Our target is 5-formyltetrahydrofolate cyclo-ligase from an Actinomycetes bacterium.

Here is the target sequence: MSDDAEPRLAKIELRRRLAAARGEVDAATRDAWSELIAERLMGEVLPSTGAEPRTVLAFDGFGSEVRTEGLVARLTARGVRVVLPFVRGEVMEASEAGAESIRTTYGPREPARPVAIDPALIDMVLVPGLAFDLHGYRLGYGRGHFDRYLRRIRPDALRVGVAFDLQLIDEVPHGPDDERVDAVVTERRTVWCEPSRPARR

And here is the minibinder we start from: MSEVEEMRRLVEQLPDFPEIQRLFQEFEEADRRGDEEGSIRVLTQLYGKVNNAQKAGDVTPEEKEVMERLKRVIIRYLVKHM

A model of the two together, with the target as the first chain:
């Protein structure tokens, strides 16, 4: 009983601390760092793939998050199919970005007329979070949507954490149900997480 | 042409933006001193200033193009030095 409560309390405190630290980054710095991240994704992550991904699940950065408009634009300019998450009920799905979006009550924009795609089409996922570590564990916002979605995509799809370098910490508290990413890209570096996920064939 | 020289030529095409001029001069001073941390800090600020100015309604199409090119050179510099 206390063992289960202790990791959850540690995650709550860590979320609070990282959200505060990220919130202190001014808008000009966030914009510049977000563009640096986009450049590193295109120049460091994409070339490491055997075949360029045809379909990428991205996310809409909001608030203090990495701004994702620039990286989505770069992917789209290369002919990559970009899909975005939407939540219907308690379930996260992915849909074409489309021309129109709606801002949710939680902040991120979603496609205005979403049509869920087959997760098997996804070759790469850009994963948001409050923290990542060098083993690929991620501290999310506490709702588990991305973890559940990651279990539905192909095991060989590349999972890339997208965060500012201040969010890359020594160790993220994790449990047996927490999914790992393969790499984390920040404004300062691309980190290939170790050990490699066994599901990457 | 070095990225610093390329940035200078682009900034010279934006005479009506005194904060951009001032921040670039501050960057050049830090660069001459070998102050890498200062150079990165000032160019990050300059990127934000250019980005905000580009969104303003009284920027000509030519100025927008120069600003877009300037942003790209700044990012290339920062990727190499961060």

Every structure and binding outcome that follows is predicted by computation, and none is measured.

In round one, swapping in L78K leaves us with a far weaker predicted binder. L78, on the binder's fourth helix, rests against the target's L36. With lysine there, the binder can no longer be placed on the target with confidence. The likely trouble is that we are pushing a charge against a nonpolar side chain. The starting design remains the parent sequence, the best so far and the one we edit next.

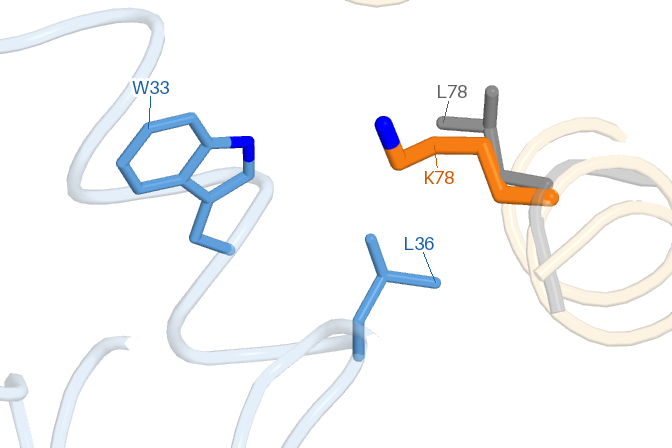
L78K laid onto the earlier design's pose, with the old side chain in gray, the new one in orange, and target residues W33 and L36 in blue. Only one of the repeated predictions is pictured each time, with dashes for its possible hydrogen bonds; a bond that most other predictions lack is treated as absent in the text.

In round two, the binder is changed by V42A, and what follows is an enhancement of predicted binding. This position is on the binder's third helix, and neither valine nor the smaller alanine keeps up a contact with the target, so the contacts don't explain the gain. We carry V42A forward.

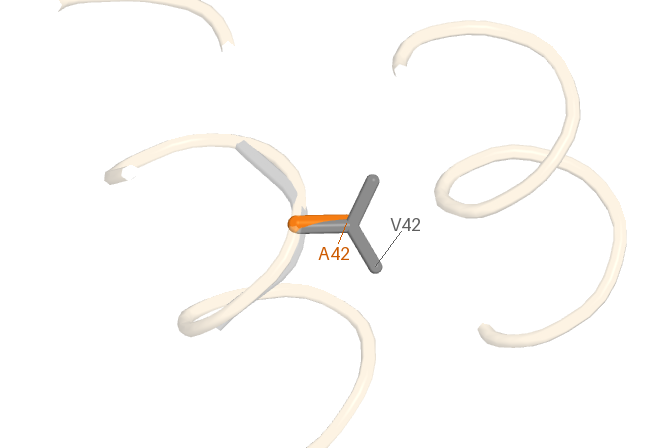
V42A, with no target residue near enough to be drawn.

Round three puts V79E on the binder, and predicted binding is far down against the parent sequence. V79, on the fourth helix, lies against the target's L36 and E39 and makes a backbone hydrogen bond to its R40. With glutamate, no reliable arrangement of the complex emerges. A negative charge plausibly suits neither the greasy L36 nor the acidic E39, even with R40 nearby.

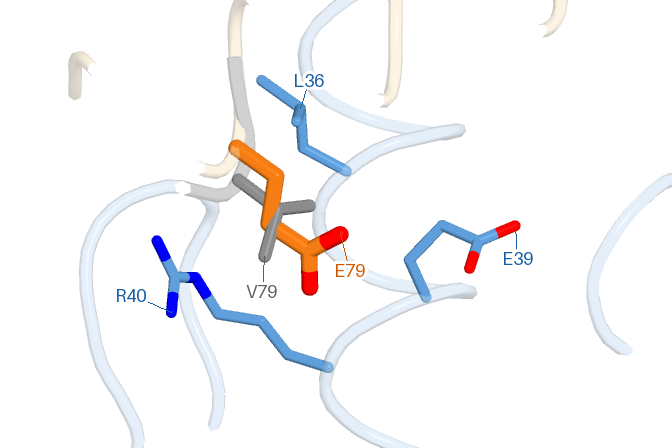
V79E beside target residues L36, E39 and R40.

Under V79L, in round four, predicted affinity for the target goes up. Leucine keeps the packing against the target's L36 and E39, and it packs against R40 where valine made a backbone hydrogen bond. Elsewhere, the binder's Q45 gains a hydrogen bond to the target's D26, while the binder's I75 loses touch with E39. The longer nonpolar side chain probably covers this patch of helix more fully. The parent sequence now carries V42A and V79L.

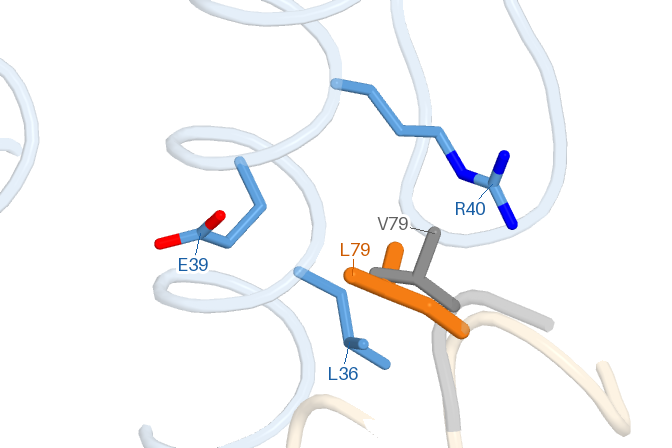
V79L with target residues L36, E39 and R40.

Swapping in L79Q for round five is expected to leave the binder far weaker. Glutamine still meets the target's L36 but gives up E39 and R40, and a hydrogen bond from the binder's Q45 to the target's T29 goes too. Glutamine is close to leucine in size, so, taken with the glutamate result, this suggests that the patch wants nonpolar surface. We keep leucine.

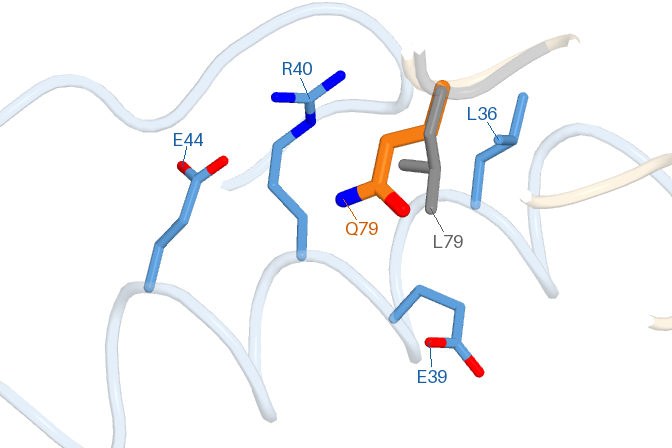
L79Q among target residues L36, E39, R40 and E44.

In round six the edit is G48V, and what follows for modelled binding is a large impairment. G48, on the binder's third helix, only grazes the target's A28. With valine, the prediction finds no convincing way to seat the binder. Glycine may be what lets the helices approach closely, in which case a faint contact is no sign of spare room. G48 stays.

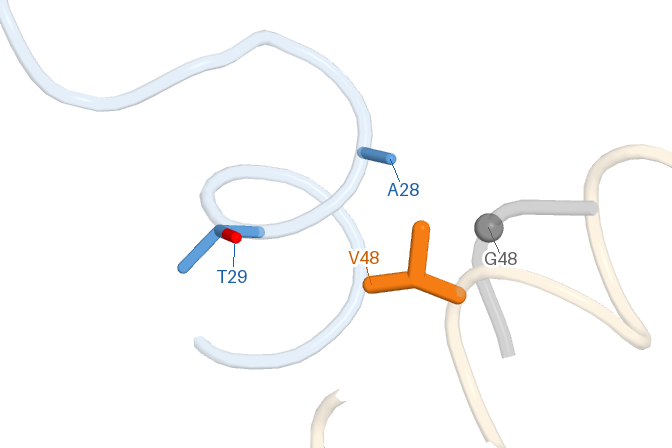
G48V near target residues A28 and T29.

Round seven tries L78F on the binder: computed binding is down relative to the parent sequence. Phenylalanine leans on the target's L36 as leucine does, but the binder's Q45 loses its hydrogen bonds to the target's D26 and T29. The chemistry is still nonpolar, so we might infer that the bulkier ring shifts the binder enough to disturb another part of the interface.

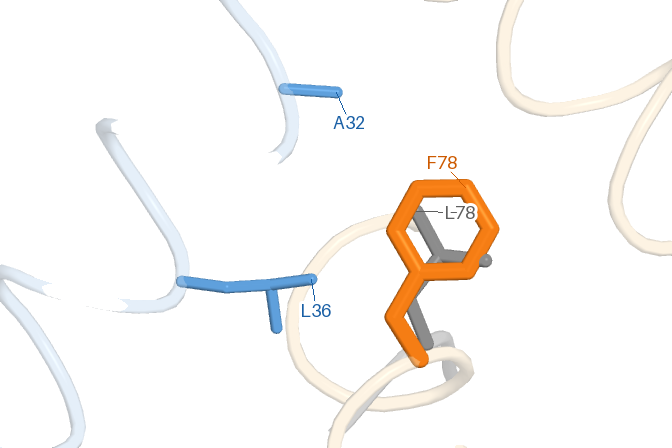
L78F with target residues A32 and L36.

Under Q45N, in round eight, expected affinity goes down. From the binder's third helix, Q45 hydrogen-bonds to D26, in a target loop, and to T29, in a target helix. Asparagine makes no lasting contact with the target. It offers the same amide group on a side chain one carbon shorter, so it probably just can't reach. We stay with glutamine.

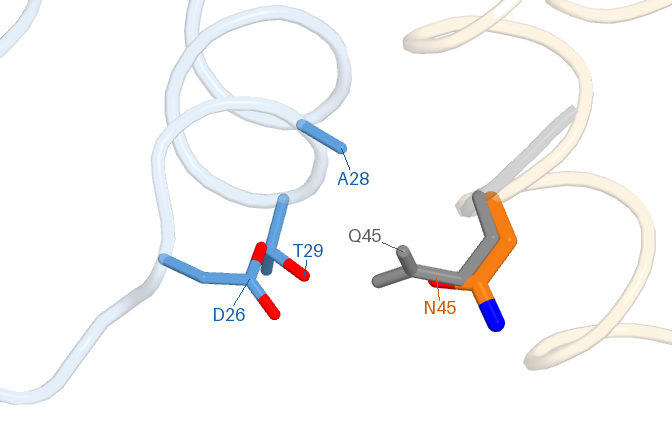
Q45N facing target residues D26, A28 and T29.

In round nine, swapping in N51Y gives a much weaker binder in the prediction. N51, also on the binder's third helix, makes a hydrogen bond to the target's D31. Tyrosine lies against D31 without that bond. A carboxylate is generally better served by a hydrogen-bond donor than by a ring that screens it from water, which may account for the loss.

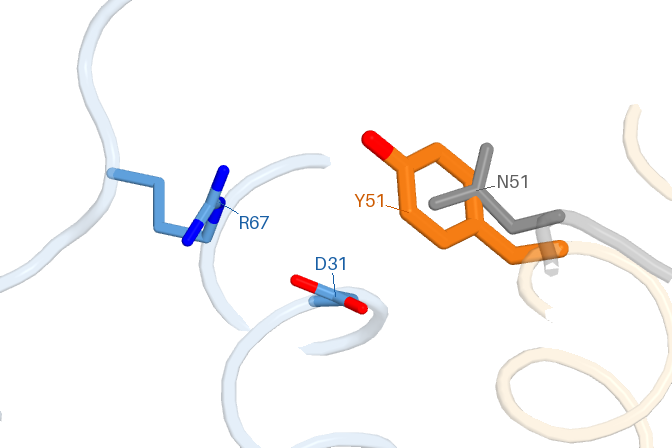
N51Y with target residues D31 and R67.

Round ten changes the binder by I75N, and the predicted result is severely impaired binding. I75, on the fourth helix, nestles against the target's E35 and L36. With asparagine, the binder's position on the target becomes uncertain. Isoleucine presumably covers L36 and the carbon stem of E35, a job for which a short polar side chain is poorly suited.

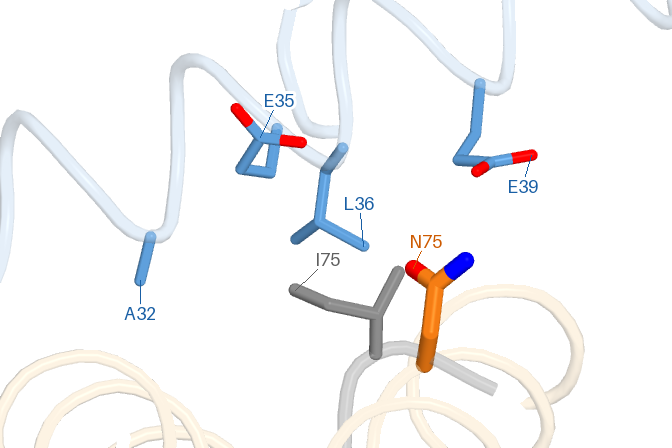
I75N among target residues A32, E35, L36 and E39.

Round eleven puts I75W on the binder, and modelled binding falls far below that of the parent sequence. In place of isoleucine's fit against the target's E35 and L36, we again get no trustworthy complex. Tryptophan is largely nonpolar but much bigger, so this position seems to care about size and shape as well as polarity. We keep isoleucine.

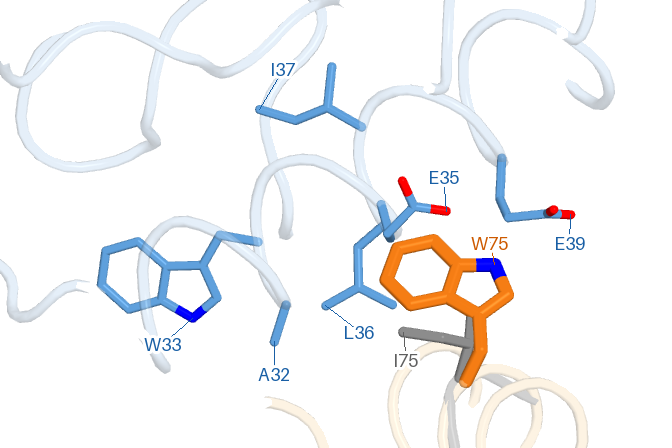
I75W laid onto the earlier design's pose, with target residues A32, W33, E35, L36, I37 and E39.

Under L79Y, in round twelve, predicted affinity holds about steady. Tyrosine gives up leucine's contact with the target's L36, keeps E39 and R40, and reaches the target's E44 with a hydrogen bond. The binder's I75 also regains its contact with E39. This looks like an even trade, with the ring supplying a broad packing surface that glutamine and glutamate lack. With no clear gain, the parent sequence keeps L79.

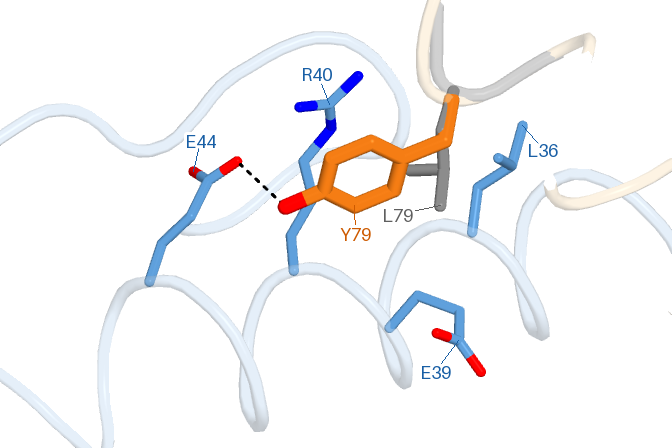
L79Y with target residues L36, E39, R40 and E44.

Swapping in L78V, in round thirteen, is predicted to weaken the binder greatly. Valine still touches the target's L36, and contacts even appear elsewhere: the binder's T44 meets the target's A32, and the binder's M82 meets the target's E187. Perhaps the binder settles differently around the shorter side chain. Notice that added contacts need not mean a better fit.

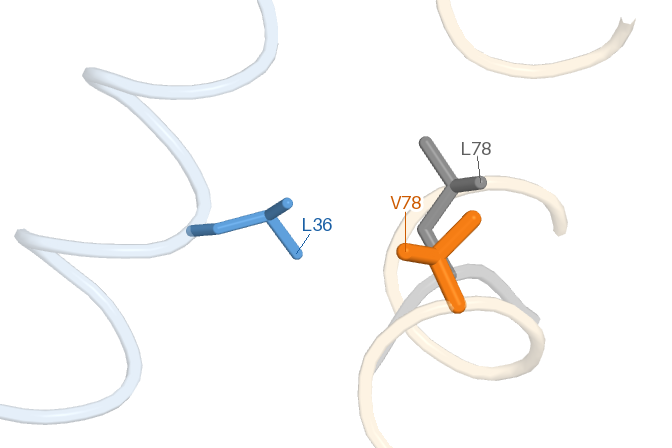
L78V against target residue L36.

In round fourteen, the binder is changed by L79A, and computed binding is impaired. Where leucine sits against the target's L36, E39 and R40, alanine only brushes L36 and R40. The binder's I75 picks up E39, without making good the loss. The setback is smaller than with glutamine, which suggests that removing nonpolar bulk here costs less than introducing a polar amide.

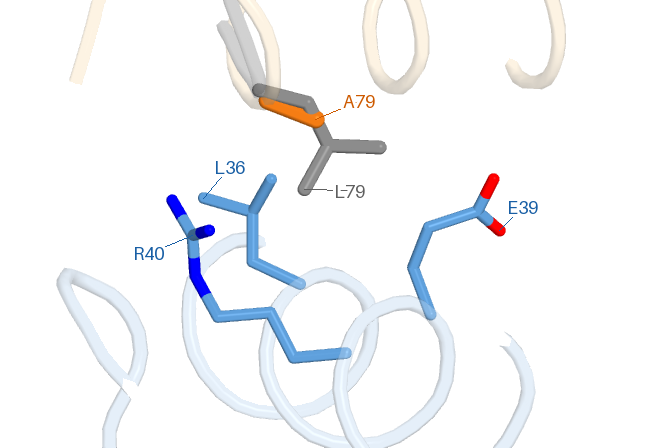
L79A beside target residues L36, E39 and R40.

Round fifteen brings Y47V to the binder: predicted binding is sharply down from the parent sequence. Y47, on the third helix, spreads across the target's D31, A32 and E35, whereas valine reaches only A32. The binder's T44 comes away from the target's T29, and the binder's Q45 loses its hydrogen bonds to D26 and T29. A new salt bridge from the binder's K71 to E35 doesn't compensate. The broad ring appears to help seat this whole stretch of helix.

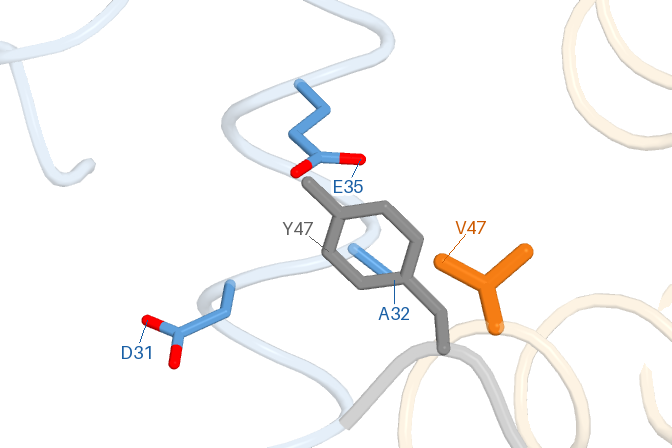
Y47V with target residues D31, A32 and E35.

Under L78A, in round sixteen, modelled affinity drops steeply. Alanine remains in contact with the target's L36, and the binder's T44 again picks up the target's A32, so the contacts alone don't explain the drop. But compare the variants: alanine, valine and lysine cost a great deal, and phenylalanine costs less. We can infer that position 78 needs nonpolar bulk with about leucine's reach.

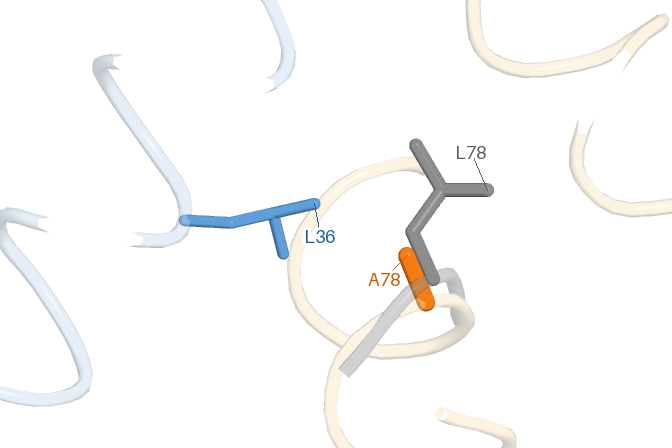
L78A next to target residue L36.

In round seventeen, swapping in Q45R leaves a weaker predicted binder. Glutamine's hydrogen bonds to the target's D26 and T29 disappear, and arginine merely skims A28. You might expect a positive charge to pair with D26, but no such pairing shows up. Since the shorter asparagine also loses ground, the likely requirement is a hydrogen-bonding group at just glutamine's distance.

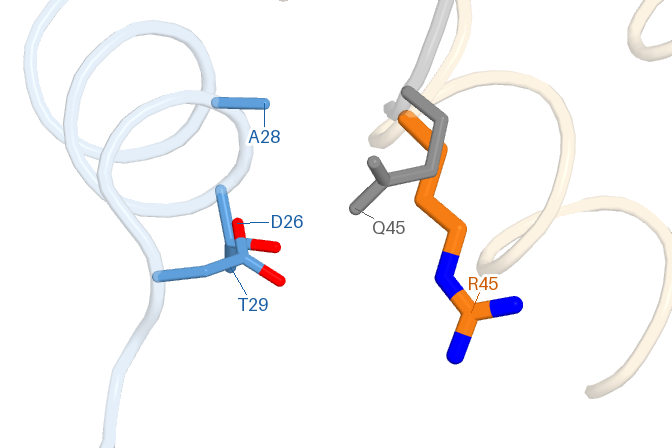
Q45R near target residues D26, A28 and T29.

So the best design overall is the one from round four, carrying V42A and V79L. It is predicted to bind far better than the starting design, and its interface is modelled with confidence.

Here is its sequence: MSEVEEMRRLVEQLPDFPEIQRLFQEFEEADRRGDEEGSIRALTQLYGKVNNAQKAGDVTPEEKEVMERLKRVIIRYLLKHM

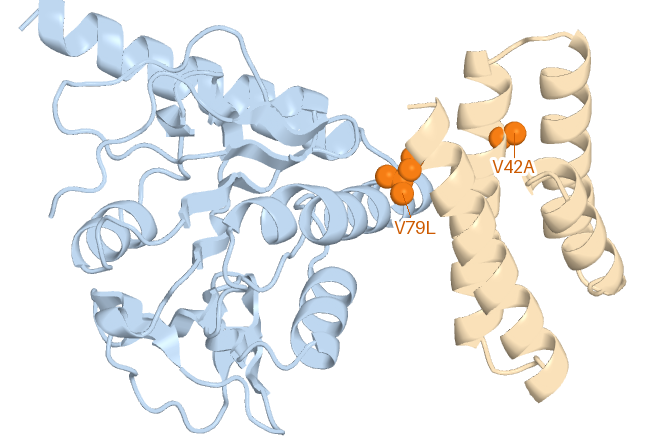
The whole final complex, with the target in pale blue, the binder in pale orange, and the side chains changed by V42A and V79L as orange spheres.

What, then, does this target want from a binder? On the binder's fourth helix, the predictions favor nonpolar side chains gathered around the target's L36: isoleucine at 75, leucine at 78 and leucine at 79, which also covers the target's E39 and R40. Position 79 has some latitude, since tyrosine does about as well there.

On the binder's third helix, they favor glutamine at 45 to hydrogen-bond with the target's D26 and T29, asparagine at 51 to do the same with D31, and tyrosine at 47 to lie across D31, A32 and E35. They prefer glycine to valine at 48, and alanine to valine at 42, though 42 has no stable contact with the target. The binder's T44, against the target's T29, and its M82, against the target's L36 and R188, complete the interface but are untested.

The predictions argue against charges or small polar side chains around the target's L36, against shrinking binder positions 47, 78 or 79, against adding bulk at 48, 51, 75 or 78, and against changing the reach of 45. What they favor is a snug nonpolar patch, with hydrogen-bonding side chains of well-matched length alongside it.